User: A tryptophan on a helix stands out at this site on the target, a response regulatory domain-containing protein from a Planctomycetaceae bacterium.

The target sequence is MVTDLGDRDVSTIIVLERDSRFRGELEIEWLRTAGANRDDVVESAASVSELFGLSAGVRTGMLVVDLEMGQAEVLRLLERWDRNWPVVVIGPQETAGLEWPMRELGATAVLFEPVNPSRLVATCRRVLKQVSR

The starting minibinder is ETLEELAREAREVFGPQLEEFIPLYRELLKRSPKGYVTPEDIYADPKLKEWRKKFIQLLIVVLEKYDKIKEEERRRRRRRRHRRR

Predicted starting complex, target first:
Amino acid sequence: MVTDLGDRDVSTIIVLERDSRFRGELEIEWLRTAGANRDDVVESAASVSELFGLSAGVRTGMLVVDLEMGQAEVLRLLERWDRNWPVVVIGPQETAGLEWPMRELGATAVLFEPVNPSRLVATCRRVLKQVSR
Amino acid sequence: ETLEELAREAREVFGPQLEEFIPLYRELLKRSPKGYVTPEDIYADPKLKEWRKKFIQLLIVVLEKYDKIKEEERRRRRRRRHRRR
């Protein structure tokens, strides 16, 4: 009987953000929701270099990218990112015109502020499930 | 607003690179029965995939200048606060 309540794989969520805007609330809400694996990890990276370091050796993961890191930097990251990981980008409403380029470069979902933690978690869980299928 | 506005910014800052953008935009207009270009017009024709990437490269160049301006403003604000403390 295969009734494991979650994947045995631990999911790692890496939040690329300059000022810790999303990681804490994401982590709290992630662990509160049904289906949470208590061993899931939510990390922050403050630079693309740190992001690549944190992602090394991680089998199951996804990115949450704060467009406040820099619009060009995020677009170039999407071009270079060669893992089969979902990428969710969060940006201010005035950057809605960037959704098309970001999706063309491989963003899985784009959210425009305001984004509450419940909506962010729901989006992240949805895109992670799509990859595992 | 978005594509035309970005094209004007690219022309102002990077004139020679705009030449690659002009043919892409004109081809999209020629194929559009509506007389204007939408993102769906770009995605509906797979032959335009190479041109879409060229447009995105021009956009990245414009945004790199914007990002540098914002980063310089952040450094100036941080130095002012530090000296006051």
């Amino acid at each position: 009987m295969v009734t494991d309540l979650g994947d045995r794989d631990v999911s790692t969520i890496i939040v690329l953000e300059r000022d810790s805007r999303f990681r804490g609330e994401l982590e709290i809400e992630w662990l509160r929701t049904a289906g949470a694996n208590r061993d899931d990890v939510v990390e922050s990276a403050a630079s693309v270099s740190e992001l690549f370091g944190l992602s090394a050796g991680v089998r199951t993961g996804m990115l949450v990218v704060d467009l406040e890191m820099g619009q060009a930097e995020v677009l170039r990251l999407l071009e270079r990112w060669d893992r089969n990981w979902p990428v969710v980008v969060i940006g201010p409403q005035e950057t809605a015109g960037l959704e098309w380029p970001m999706r063309e470069l491989g963003a899985t979902a784009v959210l425009f502020e305001p984004v509450n933690p419940s909506r962010l978690v729901a989006t992240c869980r949805r895109v992670l499930k799509q990859v595992s299928r | 607003e978005t594509l035309e506005e970005l094209a004007r910014e690219a022309r102002e800052v990077f004139g020679p690179q705009l030449e690659e953008f002009i043919p892409l935009y004109r081809e999209l207009l020629k194929r559009s029965p509506k007389g204007y270009v939408t993102p769906e017009d770009i995605y509906a024709d797979p032959k335009l995939k190479e041109w879409r990437k060229k447009f995105i490269q021009l956009l990245i160049v414009v945004l790199e200048k914007y990002d540098k301006i914002k980063e310089e403003e952040r450094r100036r604000r941080r130095r002012r606060r530090h000296r006051r403390r």

How do they meet?

Reply: All structures and binding changes here are computed, not measured. The binder's second and third helices gather around that tryptophan, Trp100. The third continues past the target's Pro101, Leu75 and Ala72, and forms salt bridges with its Glu104 and Arg76. Each variant is compared with the parent sequence, the best binder so far.

User: Does the binder's Tyr66 to Leu variant gain or lose affinity?

Reply: Neither; predicted affinity is conserved, and the parent stays. Tyr66 only grazes the target's Gln71, so there may be little to lose, though the variant's placement is uncertain.

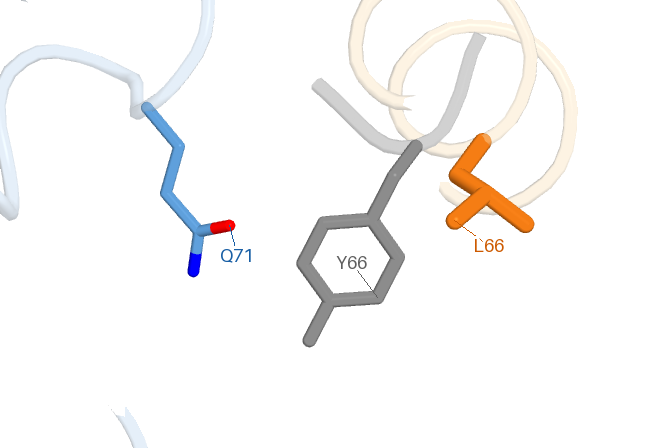
Tyr66 to Leu near Gln71, with the old side chain gray, the new one orange and target residues blue. The close-ups each come from a single predicted structure, whose polar contacts are dashed; the description keeps to bonds found in a majority of the models.

User: True or false: Val61 to Pro changes binding very little.

Reply: False; predicted binding improves greatly, making this the parent. Neither residue touches the target consistently, and binder Leu59 loses contact with target Leu98, so contacts don't explain the gain. Proline can bend a helix and may reshape the third.

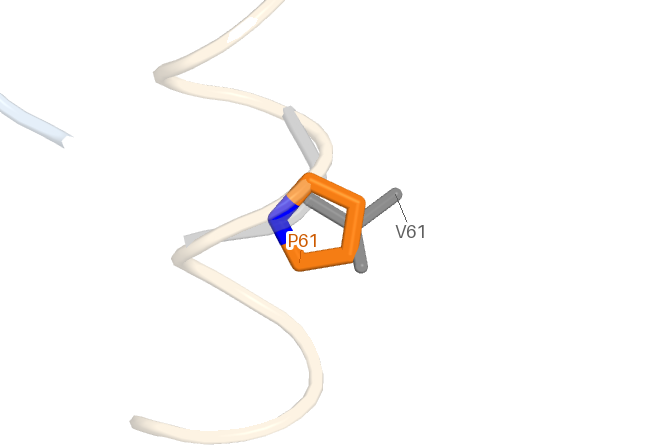
Val61 to Pro, with no target residue close enough to draw.

User: Tell me if Leu63 to Asn compromises binding.

Reply: Yes, predicted binding suffers badly. Leu63 nestles against the target's Gln71, Ala72, Leu75 and Leu98, while the variant has no reliable placement. A polar amide probably suits this largely greasy patch poorly.

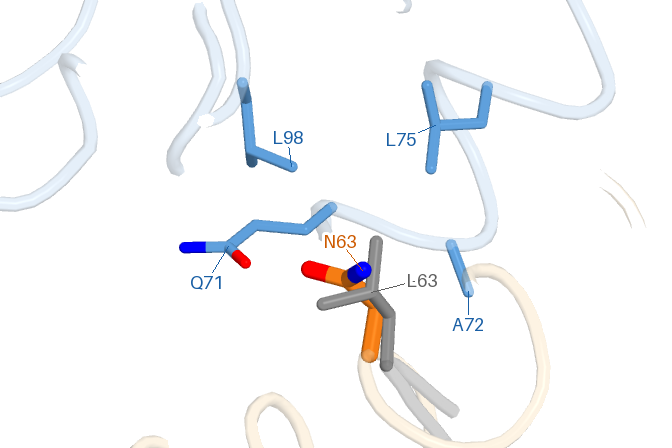
Leu63 to Asn beside the target's Gln71, Ala72, Leu75 and Leu98.

User: Does Ile22 to Leu with Pro61 to Val gain or lose affinity?

Reply: It loses predicted affinity. Neither position contacts the target steadily, before or after. Binder Pro39 gains contact with target Trp100, but binder Arg52 and Leu63 lose packing against Glu104 and Leu75, respectively. Removing the helpful proline is the likely cause, though it isn't isolated here.

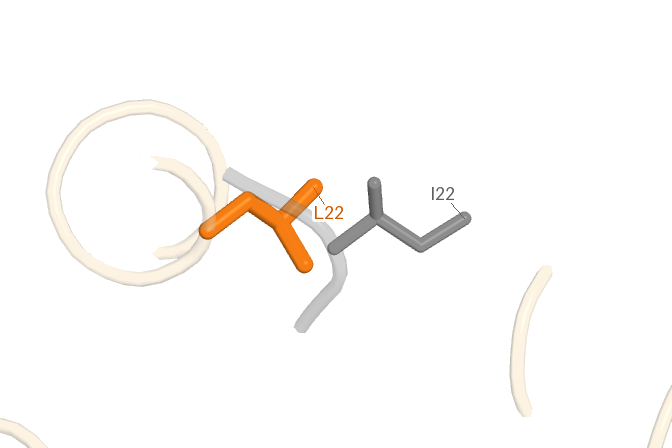
Ile22 to Leu, with the old binder laid onto the new pose and no target residue close enough to draw.

User: True or false: Ile56 to Val with Gln57 to Arg changes binding very little.

Reply: False; predicted binding deteriorates sharply, with no dependable pose. Ile56 lies among the target's Trp100, Pro101, Glu104 and Leu105, and Gln57 hydrogen-bonds to its Glu79. Valine may underfill that space, but arginine could share the blame.

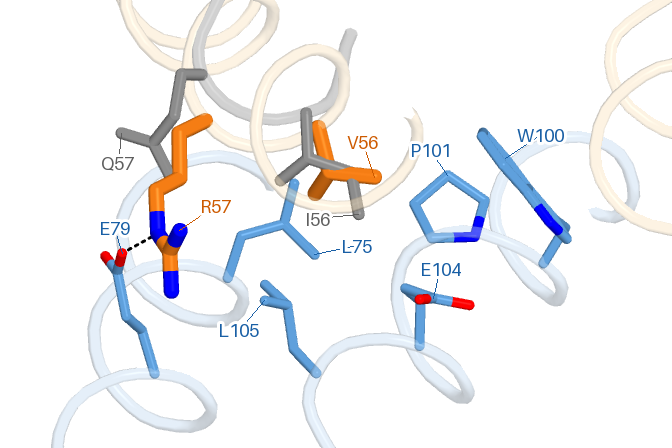
Ile56 to Val and Gln57 to Arg near the target's Glu79, Trp100, Pro101, Glu104 and Leu105.

User: Tell me if Asp67 to Met compromises binding.

Reply: Yes, severely, in the prediction. Asp67 sits against the target's Gly70 and hydrogen-bonds to the backbone of its Gln71 and Ala72. Aspartate is well suited to capping the start of a helix. Methionine cannot do that, which may be why no convincing complex emerges.

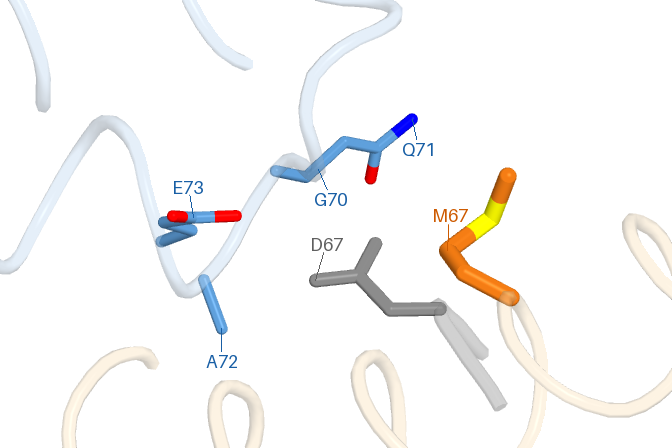
Asp67 to Met near the target's Gly70, Gln71 and Ala72, with the variant laid onto the earlier pose.

User: Does Asp67 to Gln with Glu71 to Leu gain or lose affinity?

Reply: It loses much of its predicted affinity, and its position is unresolved. Binder Glu71 only brushes target Arg18, so suspicion falls on the longer, uncharged glutamine replacing the aspartate cap. The pair leaves that unproven.

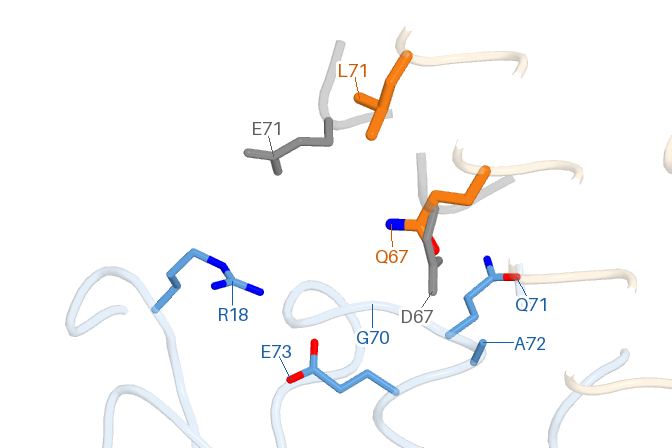
Asp67 to Gln and Glu71 to Leu near the target's Arg18, Gly70, Gln71 and Ala72.

User: True or false: Ile60 to Asn changes binding very little.

Reply: False; modelled binding deteriorates steeply, leaving no trustworthy arrangement. Ile60 rests on the target's Leu75 and Arg76. Asparagine probably lacks the hydrocarbon surface to cover the leucine and the arginine's stem.

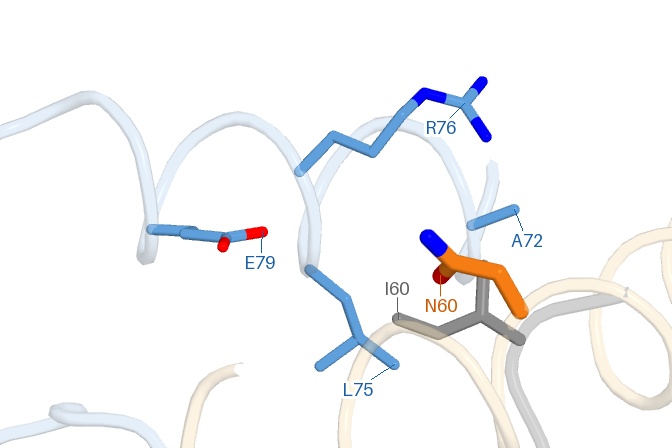
Ile60 to Asn beside the target's Leu75, Arg76 and Glu79.

User: Tell me if Arg52 to Asp compromises binding.

Reply: Yes, the predicted loss is large, and the binder finds no clear seat. Arg52 lies against the target's Trp100 and forms a salt bridge with its Glu104. Aspartate is probably too short to cover the ring, and brings negative charge toward the glutamate.

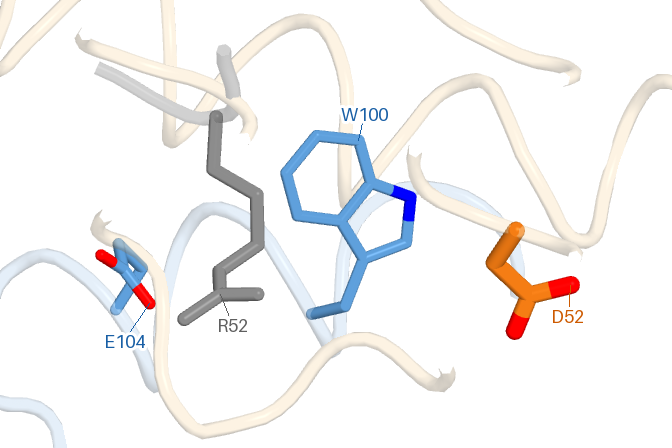
Arg52 to Asp near the target's Trp100 and Glu104, with the variant laid onto the earlier pose.

User: Does Leu59 to Glu gain or lose affinity?

Reply: It loses predicted affinity heavily, without a well-defined complex. Leu59 presses on the target's Pro101, and burying a charge against that nonpolar ring is likely costly.

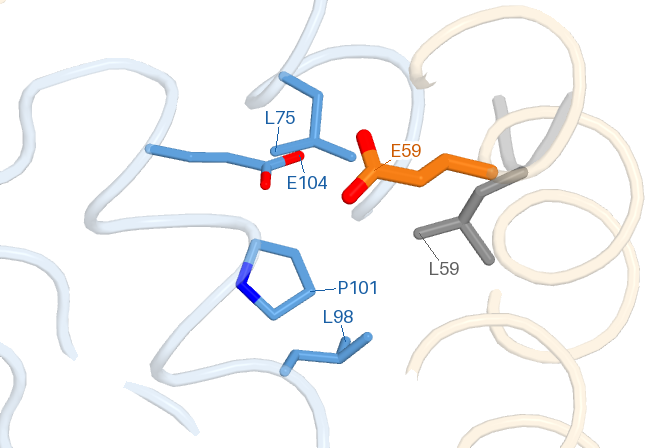
Leu59 to Glu near the target's Leu75, Leu98, Pro101 and Glu104.

User: True or false: Phe55 to Asn with Arg74 to Glu changes binding very little.

Reply: False; predicted binding falls a long way, and the docking becomes uncertain. Phe55 touches the target's Trp100, while Arg74 sits near its like-charged Arg18. Glutamate should ease that repulsion, so losing the aromatic ring seems the likelier problem, though this pair cannot settle it.

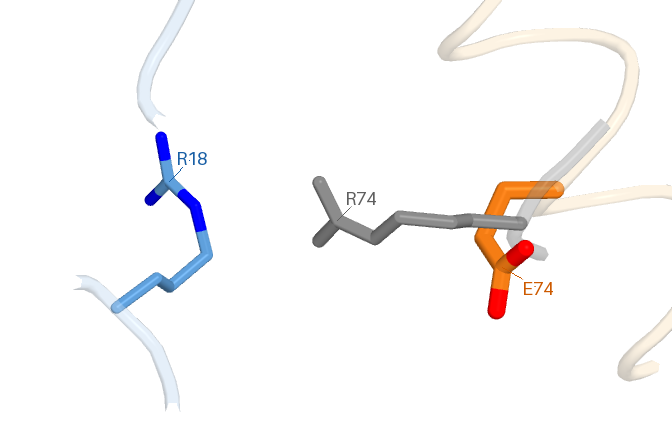
Arg74 to Glu near the target's Arg18.

User: Tell me if Lys53 to Arg compromises binding.

Reply: It doesn't; it strengthens predicted binding and becomes the parent. Lys53 hardly reaches the target's Glu104, whereas arginine packs against it, forms a salt bridge and hydrogen-bonds to its backbone. That apparently outweighs the contacts binder Ile42 and Tyr43 lose with Trp100, and binder Leu63 with Leu98.

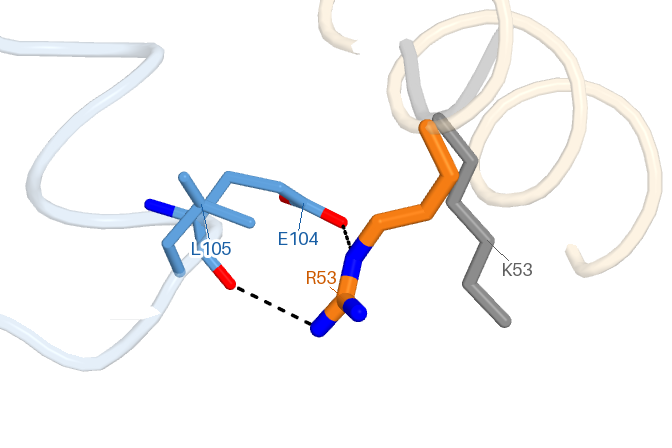
Lys53 to Arg beside the target's Glu104 and Leu105.

User: On this parent, does Tyr66 to Leu gain or lose affinity?

Reply: It loses predicted affinity. Tyr66 now rests on the target's Gln71, and leucine fails to keep that contact, although binder Tyr43 regains target Trp100. The mutation was probably harmless earlier because the tyrosine was scarcely engaged.

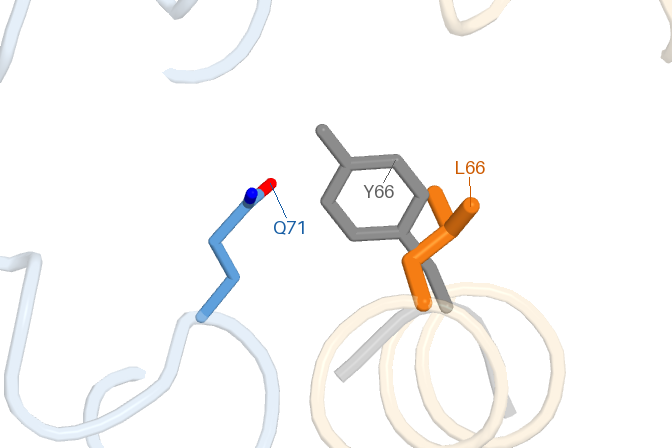
Tyr66 to Leu beside the target's Gln71.

User: True or false: Tyr43 to Asn with Leu63 to Val changes binding very little.

Reply: False; computed binding deteriorates greatly, and the binder docks differently. Tyr43 has no stable target contact, while Asn43 hydrogen-bonds to the backbone of target Trp81. Val63 keeps leucine's contacts with the target's Gln71 and Ala72 and adds Leu75. These contacts don't explain the loss, and either mutation could drive the shift.

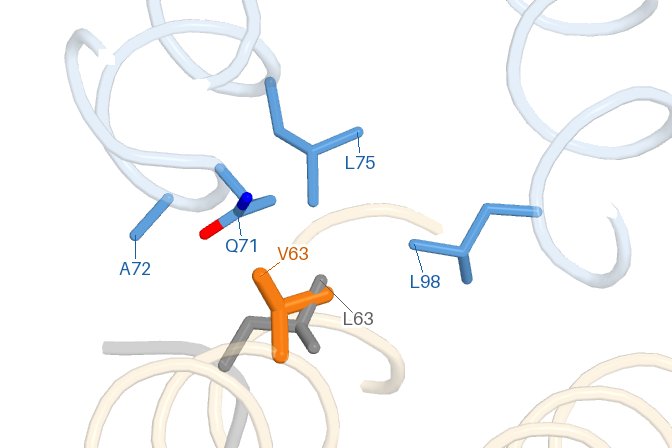
Leu63 to Val near the target's Gln71, Ala72, Leu75 and Leu98.

User: Tell me if Phe55 to Leu with Leu59 to Phe compromises binding.

Reply: Yes, predicted binding is much weaker. Leu55 still meets the target's Trp100, Phe59 adds that tryptophan to its Pro101 contact, and binder Tyr43 reaches it too. The contacts alone don't account for the drop; perhaps the swapped shapes fit less snugly.

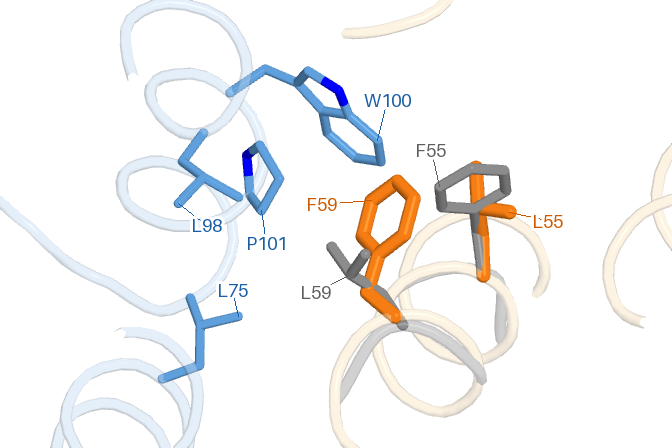
Phe55 to Leu and Leu59 to Phe near the target's Leu75, Leu98, Trp100 and Pro101.

User: Does Arg52 to Met with Phe55 to Tyr gain or lose affinity?

Reply: It gains predicted affinity and becomes the parent. Met52 gives up the salt bridge but packs against the target's Trp100, Glu104 and now Pro101. Tyr55 and binder Ile56 lose touch with Trp100, while binder Phe21, Ile42 and Tyr43 close around it. Better enclosure of the ring may explain the gain, but neither mutation can be credited alone.

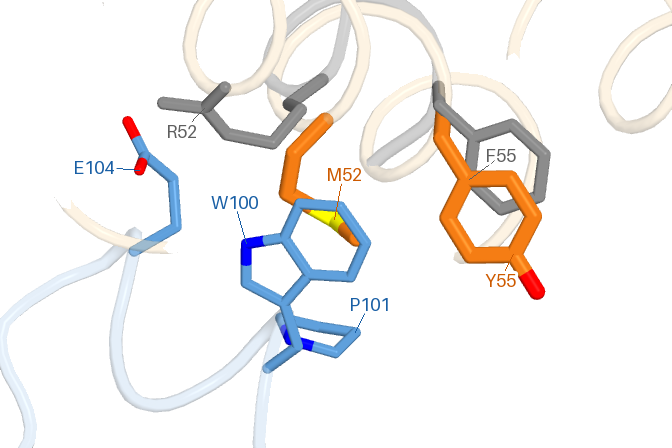
Arg52 to Met and Phe55 to Tyr near the target's Trp100, Pro101 and Glu104.

User: True or false: Leu3 to Tyr with Gln57 to Lys changes binding very little.

Reply: True, as predicted, so the parent stays. Position 3 makes no lasting target contact either way. Lys57 drops glutamine's hydrogen bond to target Glu79, while binder Glu71 gains a salt bridge with target Arg18. The hydrogen bond may be dispensable, or its loss offset.

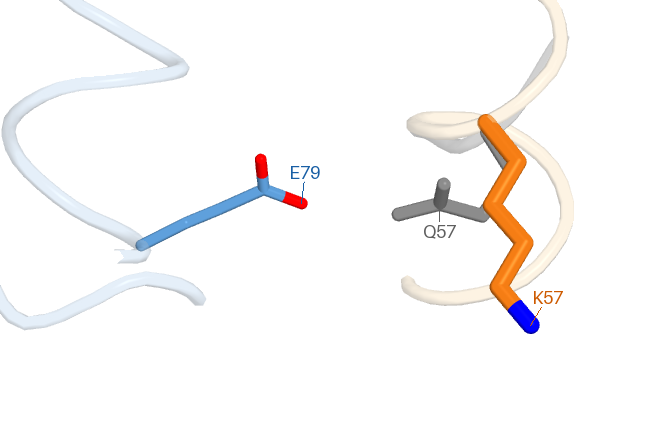
Gln57 to Lys near the target's Glu79.

User: Tell me if Arg74 to Glu alone compromises binding.

Reply: No, predicted binding is intact, and the parent stays. The like-charge pairing with target Arg18 disappears, but glutamate forms no steady contact; binder Leu59 also picks up target Leu75. This points toward Phe55 to Asn as the earlier pair's problem, albeit on a different parent.

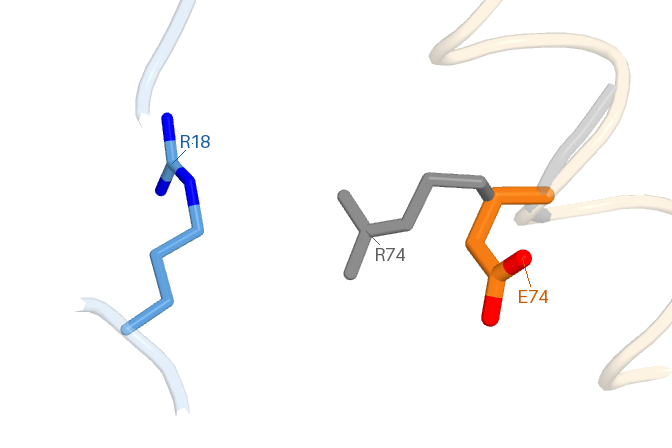
Arg74 to Glu near the target's Arg18.

User: Which design is best overall, and what does this target want?

Reply: The best carries Arg52 to Met, Lys53 to Arg, Phe55 to Tyr and Val61 to Pro. Its predicted binding is far better than the start's, with a confidently modelled interface.

Its sequence is ETLEELAREAREVFGPQLEEFIPLYRELLKRSPKGYVTPEDIYADPKLKEWMRKYIQLLIPVLEKYDKIKEEERRRRRRRRHRRR

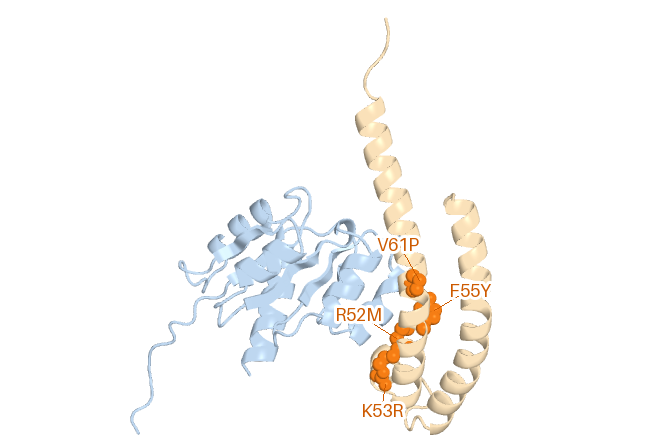
The final complex, with the target pale blue, the binder pale orange and side chains that differ from the start as orange spheres.

The predictions favor a hydrophobic enclosure for the target's Trp100, built here from binder Phe21, Ile42, Tyr43, Leu48, Trp51 and Met52. Along the third helix, they favor nonpolar Ile56 and Leu59 over the target's Pro101, and Ile60 and Leu63 over its Leu75.

Polar contacts flank this strip. Binder Arg53 and Lys49 pair with target Glu104, binder Glu64 pairs with target Arg76, and binder Asp67 caps the backbone at target Gln71 and Ala72. The predictions also favor binder Tyr66 against that glutamine, an aromatic residue at 55, and Pro61, whose benefit seems indirect.

They disfavor aspartate at binder position 52, polar or charged replacements at 59, 60 and 63, and longer, uncharged side chains at 67. Shrinking Ile56 or Leu63, or enlarging Leu59, also looks risky, though those mutations appear only in pairs.